# A minibinder against holo-[acyl-carrier-protein] synthase

A lone cysteine, set among lysines on a helix, marks the binding site on holo-[acyl-carrier-protein] synthase from Thermodesulfovibrio yellowstonii. The binder is an 81-residue minibinder that faces this site with its first two helices. All structures and binding changes here are computed, not measured.

Target sequence: MIEGVGVDIVAVERIKKIYEKCGEKFLNKVFTEGEISYSFSHANPFPHLAARFAVKEAVIKALKKQKGLTLKNIEVRNNSDGSPEVKIPGFNKKIFISISHEKNYAVAFVVIT

Starting binder: SILEDARITVIYSLELVLHMEPTGYWKYIFGNFFDDVREAIMDVFGSQDLVDEARDLMENGESADGLIELLESLIEEIEAR

Computed backbone of the complex, before any changes:
């Protein structure tokens, strides 16, 4: 029933440093326009970017050897109630996630069934 | 510019490999950026040998150490130009 699990923790400062070095090219390679827009709608976008990054990496850990899977294709979206979900084009299995973040760290936990 | 685009590409690839290195999933993370790094290498250096080295380090490396060293050296070479 459970086909994979993944957890990842991301230092917010790590994402901020990459952005300072690489700018928008980094953002556009890793994140969808929706993820960027959501994150920058907040006063401090970096915890939100770190959370999205943690989800993407936790999904990769849960899926292990999934070919053709890019970080950008693992999209985090927020429902109208604020809850996050993951969308991967063409992926038919259920992905459950939980996200937590504070100023310094973001963590994501992923279960695939 | 070509040099700046290549530098940025190699920098974020290196940073993501370093983040994932302790987990053992660095191969899958770098695999997501390999075509971009290949393009950067060809644009700046025109060297299929460097591309082949990067691919071998990704596919056959027991750790990320060789790939990290290569990416670091590419950044140094790009910045020297």
């Amino acid at each position: 029933m459970i086909e994979g699990v993944g957890v990842d923790i991301v230092a917010v400062e790590r994402i901020k440093k990459i952005y300072e070095k690489c700018g928008e090219k980094f953002l556009n390679k890793v994140f969808t326009e929706g993820e960027i827009s959501y994150s920058f709608s907040h006063a401090n976008p970096f915890p939100h970017l770190a959370a999205r990054f943690a989800v993407k990496e936790a999904v990769i850990k849960a899926l292990k050897k999934q070919k053709g899977l890019t970080l950008k294709n693992i999209e985090v979206r927020n429902n109208s109630d604020g809850s996050p979900e993951v969308k991967i084009p063409g992926f038919n299995k259920k992905i459950f996630i939980s996200i937590s973040h504070e100023k310094n760290y973001a963590v994501a936990f992923v279960v695939i069934t | 510019s070509i040099l700046e685009d290549a530098r940025i590409t190699v920098i974020y690839s290196l940073e993501l490999v370093l983040h994932m290195e302790p987990t053992g999933y660095w191969k899958y993370i770098f695999g997501n950026f390999f075509d971009d790094v290949r393009e950067a290498i060809m644009d700046v250096f025109g060297s299929q040998d460097l591309v082949d080295e990067a691919r071998d380090l990704m596919e056959n490396g027991e750790s990320a150490d060789g790939l990290i060293e290569l990416l670091e050296s590419l950044i140094e070479e790009i910045e020297a130009r």

Mutations are always in the binder. Each design is built from and compared with the baseline, the best design up to that point.

## Helix 1 along the target's cysteine helix

Design 1. Flag on I11Y/H19Q: predicted affinity gain. Y11 lies against target K21 and C22, as the isoleucine does. H19 hydrogen-bonds to target D8 and E57, whereas Q19 keeps the E57 bond and adds bonds to target R14 and the backbone of I9. An amide both donates and accepts hydrogen bonds, which may suit this pocket of mixed charge. Both mutations enter the baseline.

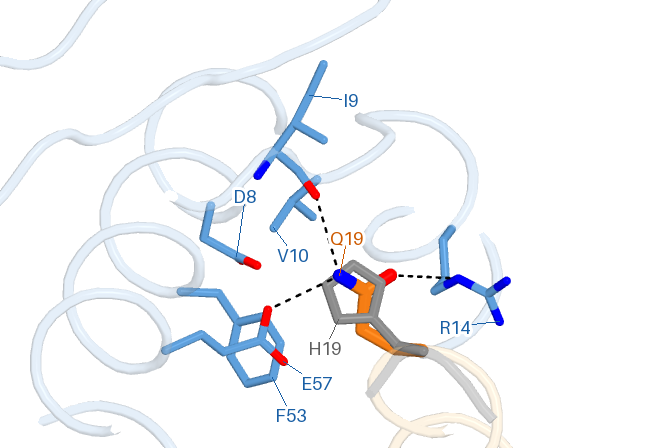
H19Q near target D8, I9, R14 and E57, with the old side chain gray, the new one orange and target residues blue. Dashes in these pictures mark polar contacts in a single prediction; the text follows the consensus of the predictions, so the two can differ.

Design 2. With Y11F/L16E, affinity is expected to fall sharply. In the baseline, Y11 meets target K21 and C22, and L16 rests on target I18 and F53. The variant cannot be placed reliably. A carboxylate on that nonpolar patch seems costlier than a missing hydroxyl, but the effects are not separated.

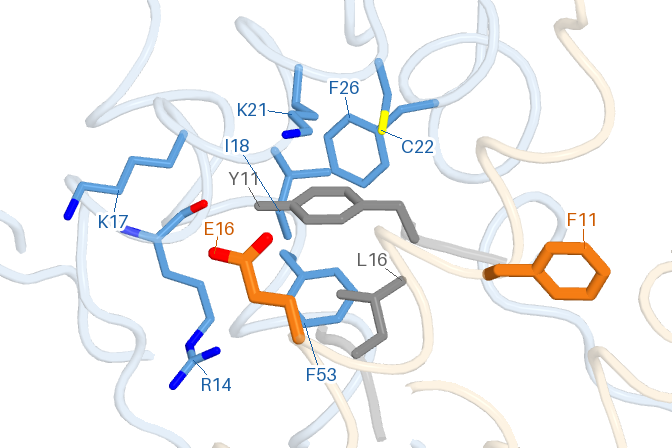
Y11F/L16E laid onto the baseline pose, near target I18, K21, C22 and F53.

Design 3. For Y12E/M20L, we'd expect binding to be much weaker than the baseline's. Y12 nestles among target C22, K25, F26 and K29, while M20 touches target E57. No dependable binding mode emerges after the change. Nearby lysines might seem to invite a glutamate, but it probably cannot replace the ring's packing. M20L may contribute too.

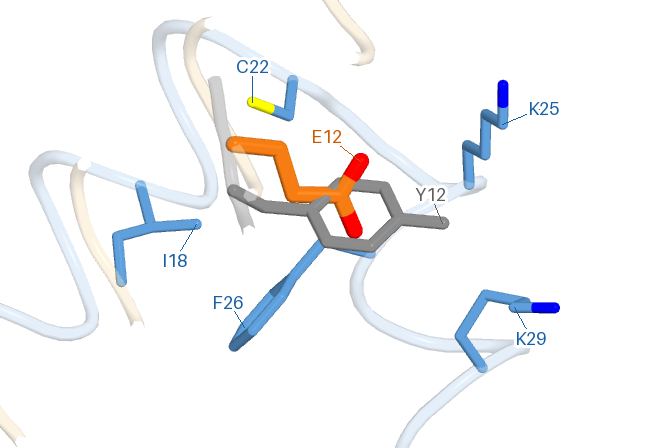
Y12E among target C22, K25, F26 and K29.

Design 4. With Y12S/L16Q in place, the binder is predicted to bind far worse. Its position becomes uncertain, so no new contacts can be read. Both mutations put polar groups where larger or oilier side chains cover target I18, F26 and F53, which likely strips away hydrophobic packing.

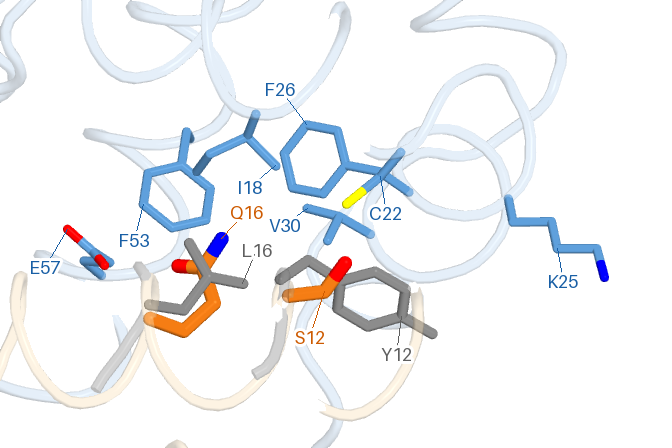
Y12S/L16Q with target I18, C22, F26 and F53.

## The hydrophobic patch and its borders

Design 5. The F33Y variant, built from the baseline, is predicted to be the weaker binder. F33, on helix 2, packs against target K29 and L71, but tyrosine only grazes them. Although binder L16 gains contact with target L71, binder N32 loses its hydrogen bond to that residue's backbone. The added hydroxyl may fit poorly here.

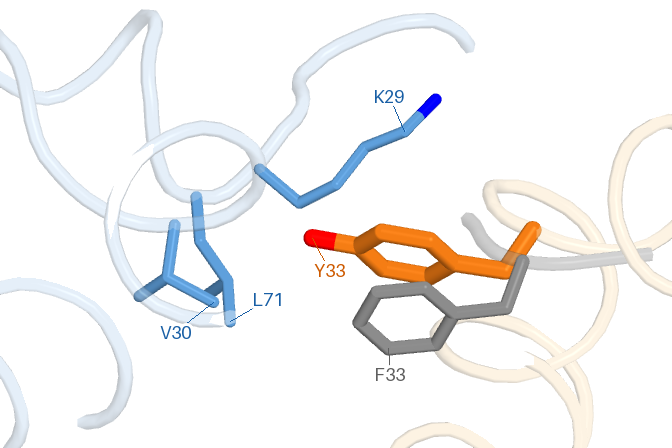
F33Y beside target K29, V30 and L71.

Design 6. Flag on I8L/L16K: large predicted affinity loss. Beforehand, I8 contacts target C22 and K25, and L16 contacts target I18 and F53; afterward there is no trustworthy pose. Acidic, neutral polar and basic replacements of L16 all accompany steep predicted losses. This suggests a need for a nonpolar side chain, though each comes with a second mutation.

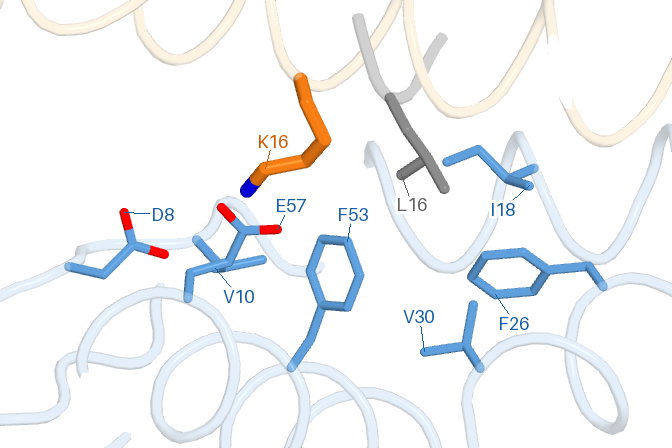
L16K with target I18, F26, F53 and E57.

Design 7. In the event of N32R, affinity is expected to drop steeply. N32 hydrogen-bonds to the backbone of target L71. Arginine instead reaches the backbone of target L69 and lies along I60 and L69, while binder Q19 loses its bond to target R14. The short amide may hold the helices in a better position.

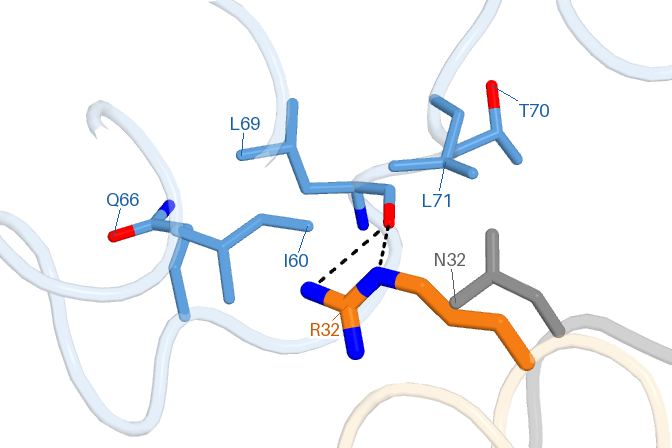
N32R near target I60, L69, T70 and L71.

Design 8. For Y11I, we'd expect binding on par with the baseline's. Either side chain covers target K21 and C22. Binder E15 regains a salt bridge to target K21, and binder Q19 loses its bond to the target I9 backbone. This reversion points to H19Q as the source of the predicted gain in design 1. The baseline keeps Y11.

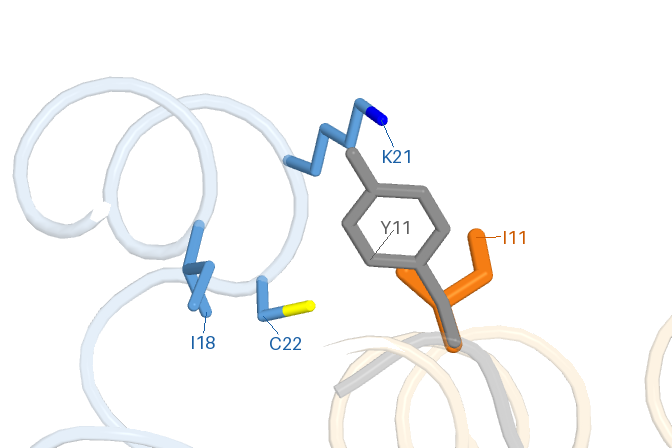
Y11I beside target I18, K21 and C22.

## Around target F53, E57 and L71

Design 9. With R7Y/I29M in place, the binder is predicted to bind better. R7 holds a positive charge close to target K21, and tyrosine replaces that likely repulsion with packing against the lysine. On helix 2, I29 touches target L71, while the longer, flexible methionine reaches target F53 as well. Either change could explain the predicted gain, and both are carried forward.

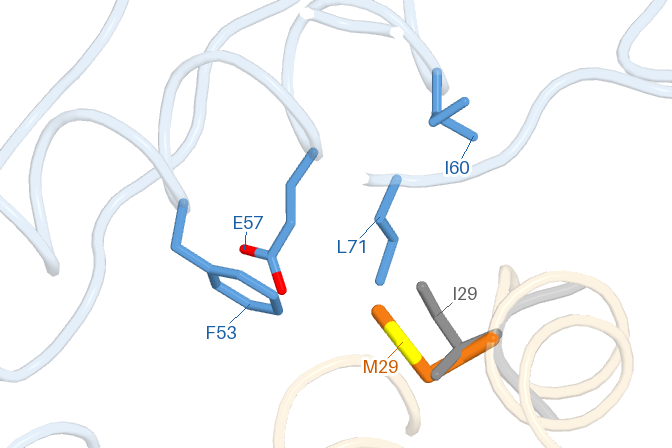
I29M with target F53, E57, I60 and L71.

Design 10. Built from this baseline, M20S is predicted to be much the stronger binder. M20 presses against target E57, which serine hardly reaches, and binder M29 now contacts that glutamate. Removing a bulky nonpolar group beside a carboxylate may relieve crowding and let helix 2 settle. M20S joins the baseline.

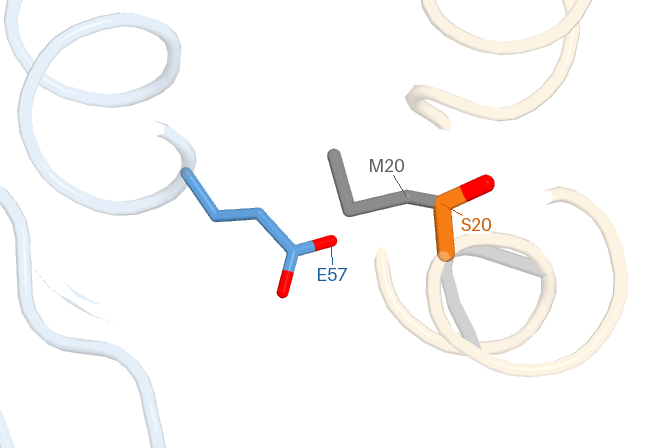
M20S beside target E57.

Design 11. Flag on Y25P/N32A: large predicted affinity loss. Proline retains the tyrosine's contacts with target I60 and K61, though it may strain helix 2. Alanine gives up the hydrogen bonds that N32 makes with target K29 and the L71 backbone, and only brushes those residues. The loss cannot be assigned to either mutation alone.

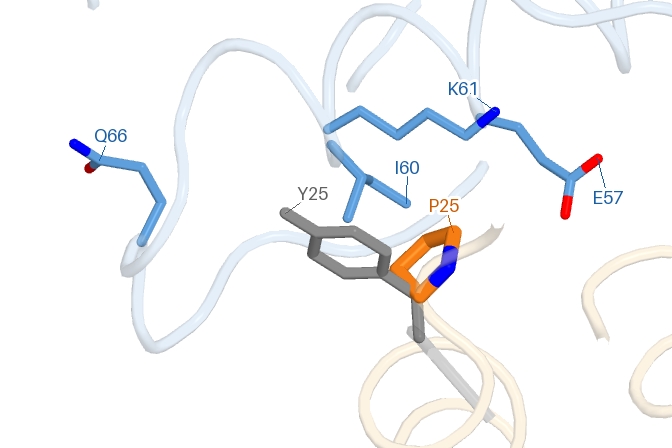
Y25P near target E57, I60, K61 and Q66.

Design 12. With N32R on the current baseline, affinity is expected to decrease greatly. N32 here both packs against target L71 and bonds to its backbone, while the arginine variant finds no convincing placement. Seen in two backgrounds, the result suggests that this position suits a compact polar group better than a long, charged one.

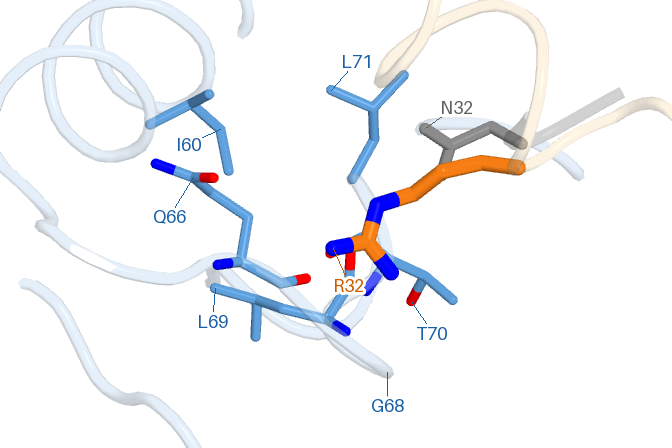
N32R laid onto the baseline pose, near target Q66, L69, T70 and L71.

## The lysines around target C22

Design 13. For Y12R/L18D, we'd expect far weaker binding than the baseline's. The variant's pose is unresolved. L18 only skims target R14, so it has little contact to lose, whereas Y12 is surrounded by target C22, K25, F26 and K29. Arginine would remove the ring and add positive charge between lysines, although aspartate could also destabilize helix 1.

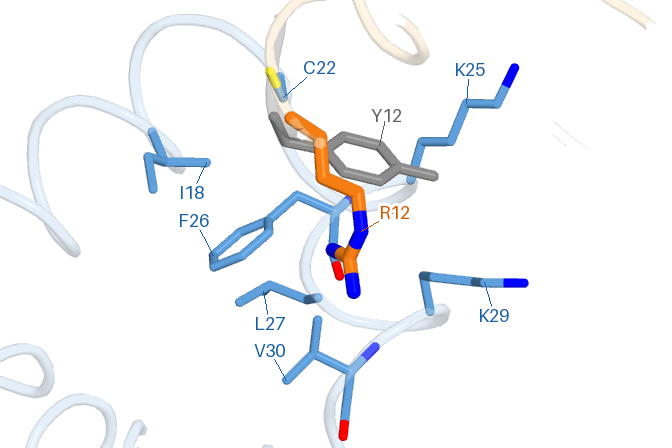
Y12R laid onto the baseline pose, among target C22, K25, F26 and K29.

Design 14. With I8K in place, the binder is predicted to hold the target more tightly. Like isoleucine, lysine lies against target C22 and K25, presumably through its hydrocarbon stem. Binder F33 regains contact with target L71, and binder T9 loses a hydrogen bond to target K25. These contacts do not clearly explain a predicted gain so near a like charge. I8K enters the baseline.

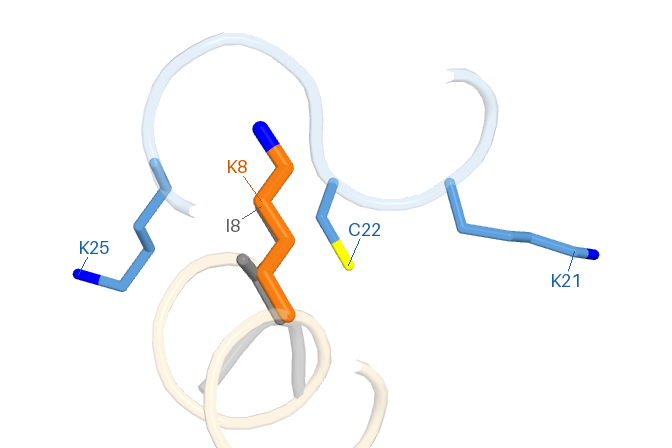
I8K beside target K21, C22 and K25.

## The polar pocket and the target loop

Design 15. The Q19H/Y28E variant is modelled as a weaker binder than its baseline. Histidine bonds to target D8, in place of glutamine's bonds to target I9, R14 and E57. Y28 spreads over target I60, Q66, L69 and L71 and bonds to the backbone of the last two, while glutamate keeps only the I60 contact. Both losses could matter.

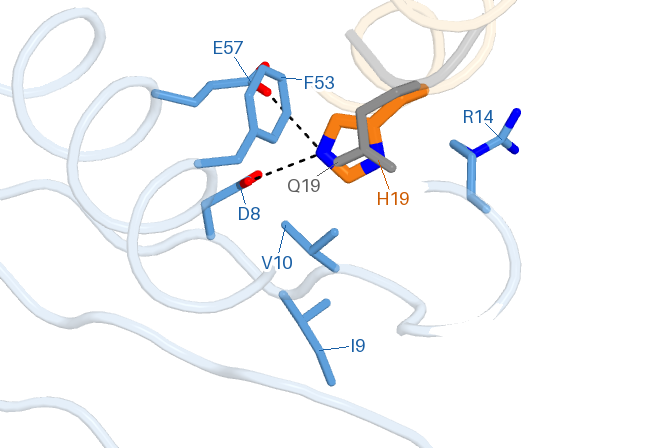
Q19H with target D8, I9, R14 and E57.

Design 16. Flag on Q19R: large predicted affinity loss. Arginine makes none of the glutamine's hydrogen bonds and scarcely meets target R14. Binder E15 also loses its salt bridges to target R14 and K17. Despite the acidic residues nearby, arginine is probably too long for the pocket and may be repelled by target R14.

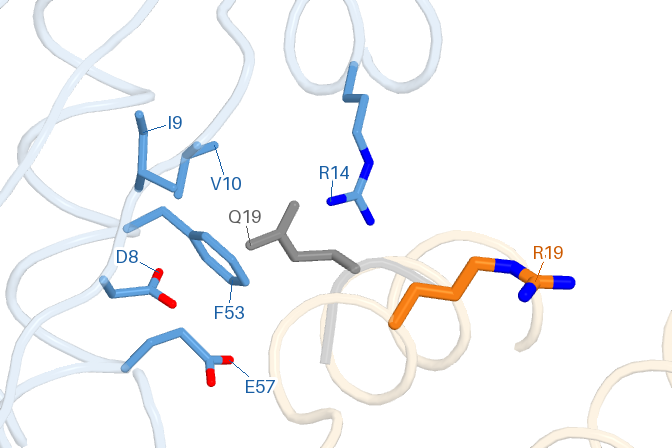
Q19R with target D8, R14, F53 and E57.

## The middle of helix 1

Design 17. In the event of Y12A, affinity is expected to fall a long way. The ring's packing against target C22, K25, F26 and K29 dwindles to faint contact with target I18 and C22. Binder Y11 and F33 lose contacts too. This mutation isolates position 12 and supports reading the tyrosine as an anchor.

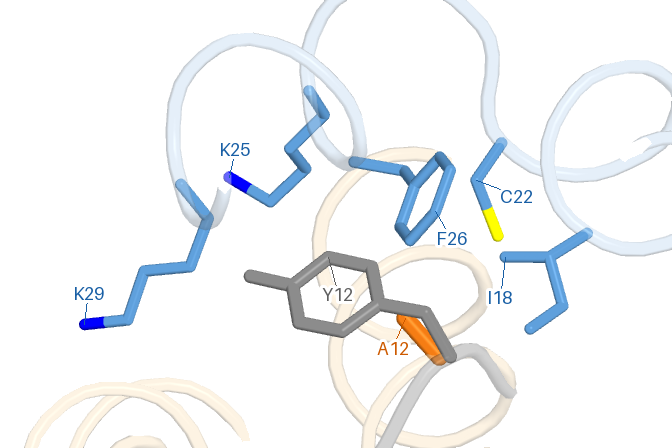
Y12A among target I18, C22, K25, F26 and K29.

Design 18. For E15Q, we'd expect binding to be much weaker than the baseline's. Glutamine still touches target I18 and hydrogen-bonds to target R14, but the salt bridges to R14 and K17 are gone. Binder Y28 also loses its hold on target Q66 and L71. With shape nearly unchanged, the missing charge is the likely cause.

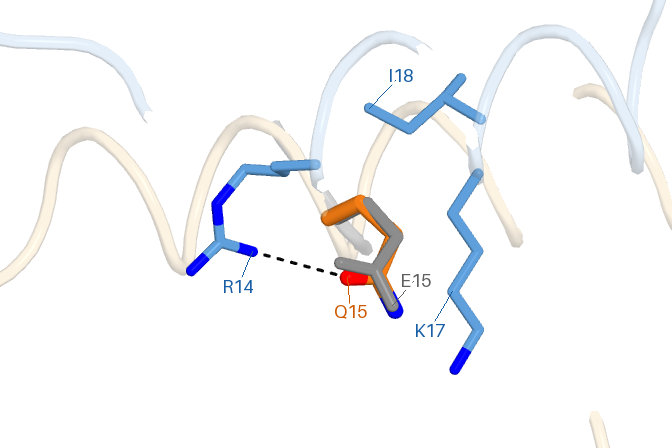
E15Q beside target R14, K17 and I18.

Design 19. With D5Y/Y12M in place, the binder is predicted to bind far worse. D5 hardly reaches target K25, whereas Y5 packs against it and forms a hydrogen bond. M12 contacts target I18, K25 and F26 but lacks the tyrosine's contacts with target C22 and K29. Given Y12A, losing the ring is the likelier cause, though D5Y is not tested alone.

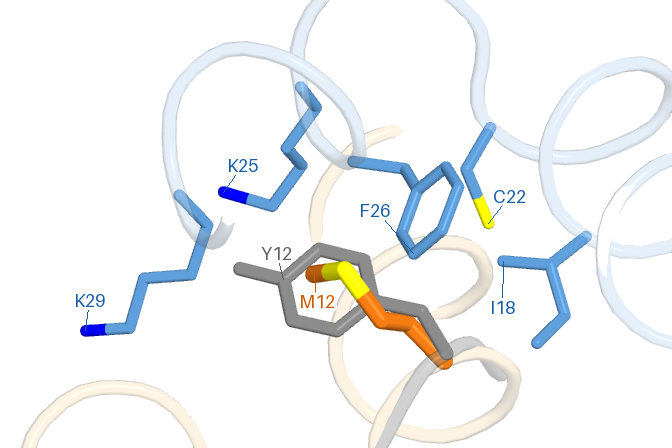
Y12M among target I18, C22, K25, F26 and K29.

## The whole interface

The best design overall is design 14, which carries R7Y/I8K/I11Y/H19Q/M20S/I29M. It is predicted to bind far better than the starting binder, and its interface is modelled with confidence.

Final binder: SILEDAYKTVYYSLELVLQSEPTGYWKYMFGNFFDDVREAIMDVFGSQDLVDEARDLMENGESADGLIELLESLIEEIEAR

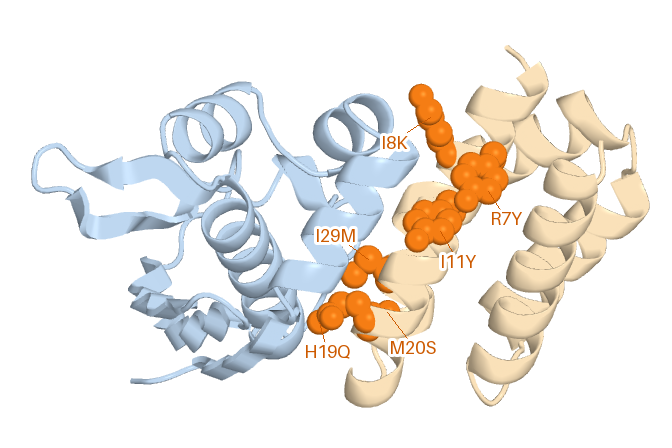
The final complex, with the target pale blue, the binder pale orange and side chains that differ from the start as orange spheres.

On binder helix 1, the predictions favor a hydrophobic center next to closely matched polar groups. Position 12 is best served by tyrosine, lying among target C22, F26 and the neighboring lysines. Position 16 appears to need a nonpolar residue such as leucine over target I18, F26 and F53. Position 15 calls for a negative charge facing target R14 and K17, and position 19 for a neutral amide linking target I9, R14 and E57. At position 20, beside target E57, small serine is strongly preferred to methionine.

On binder helix 2, the predictions favor asparagine at position 32 for the target L71 backbone and phenylalanine at 33 against target K29 and L71. Binder Y28 along the target loop and M29 over target F53 also look useful, as does binder Y7 on helix 1, although none is tested alone. The edge of the site near target C22 is more permissive: binder position 11 accepts isoleucine or tyrosine, and position 8 does better with lysine than isoleucine.

The predictions argue against removing the binder's ring at 12, placing polar or charged groups at 16, neutralizing 15, introducing arginine at 19 or 32, and adding a hydroxyl at 33.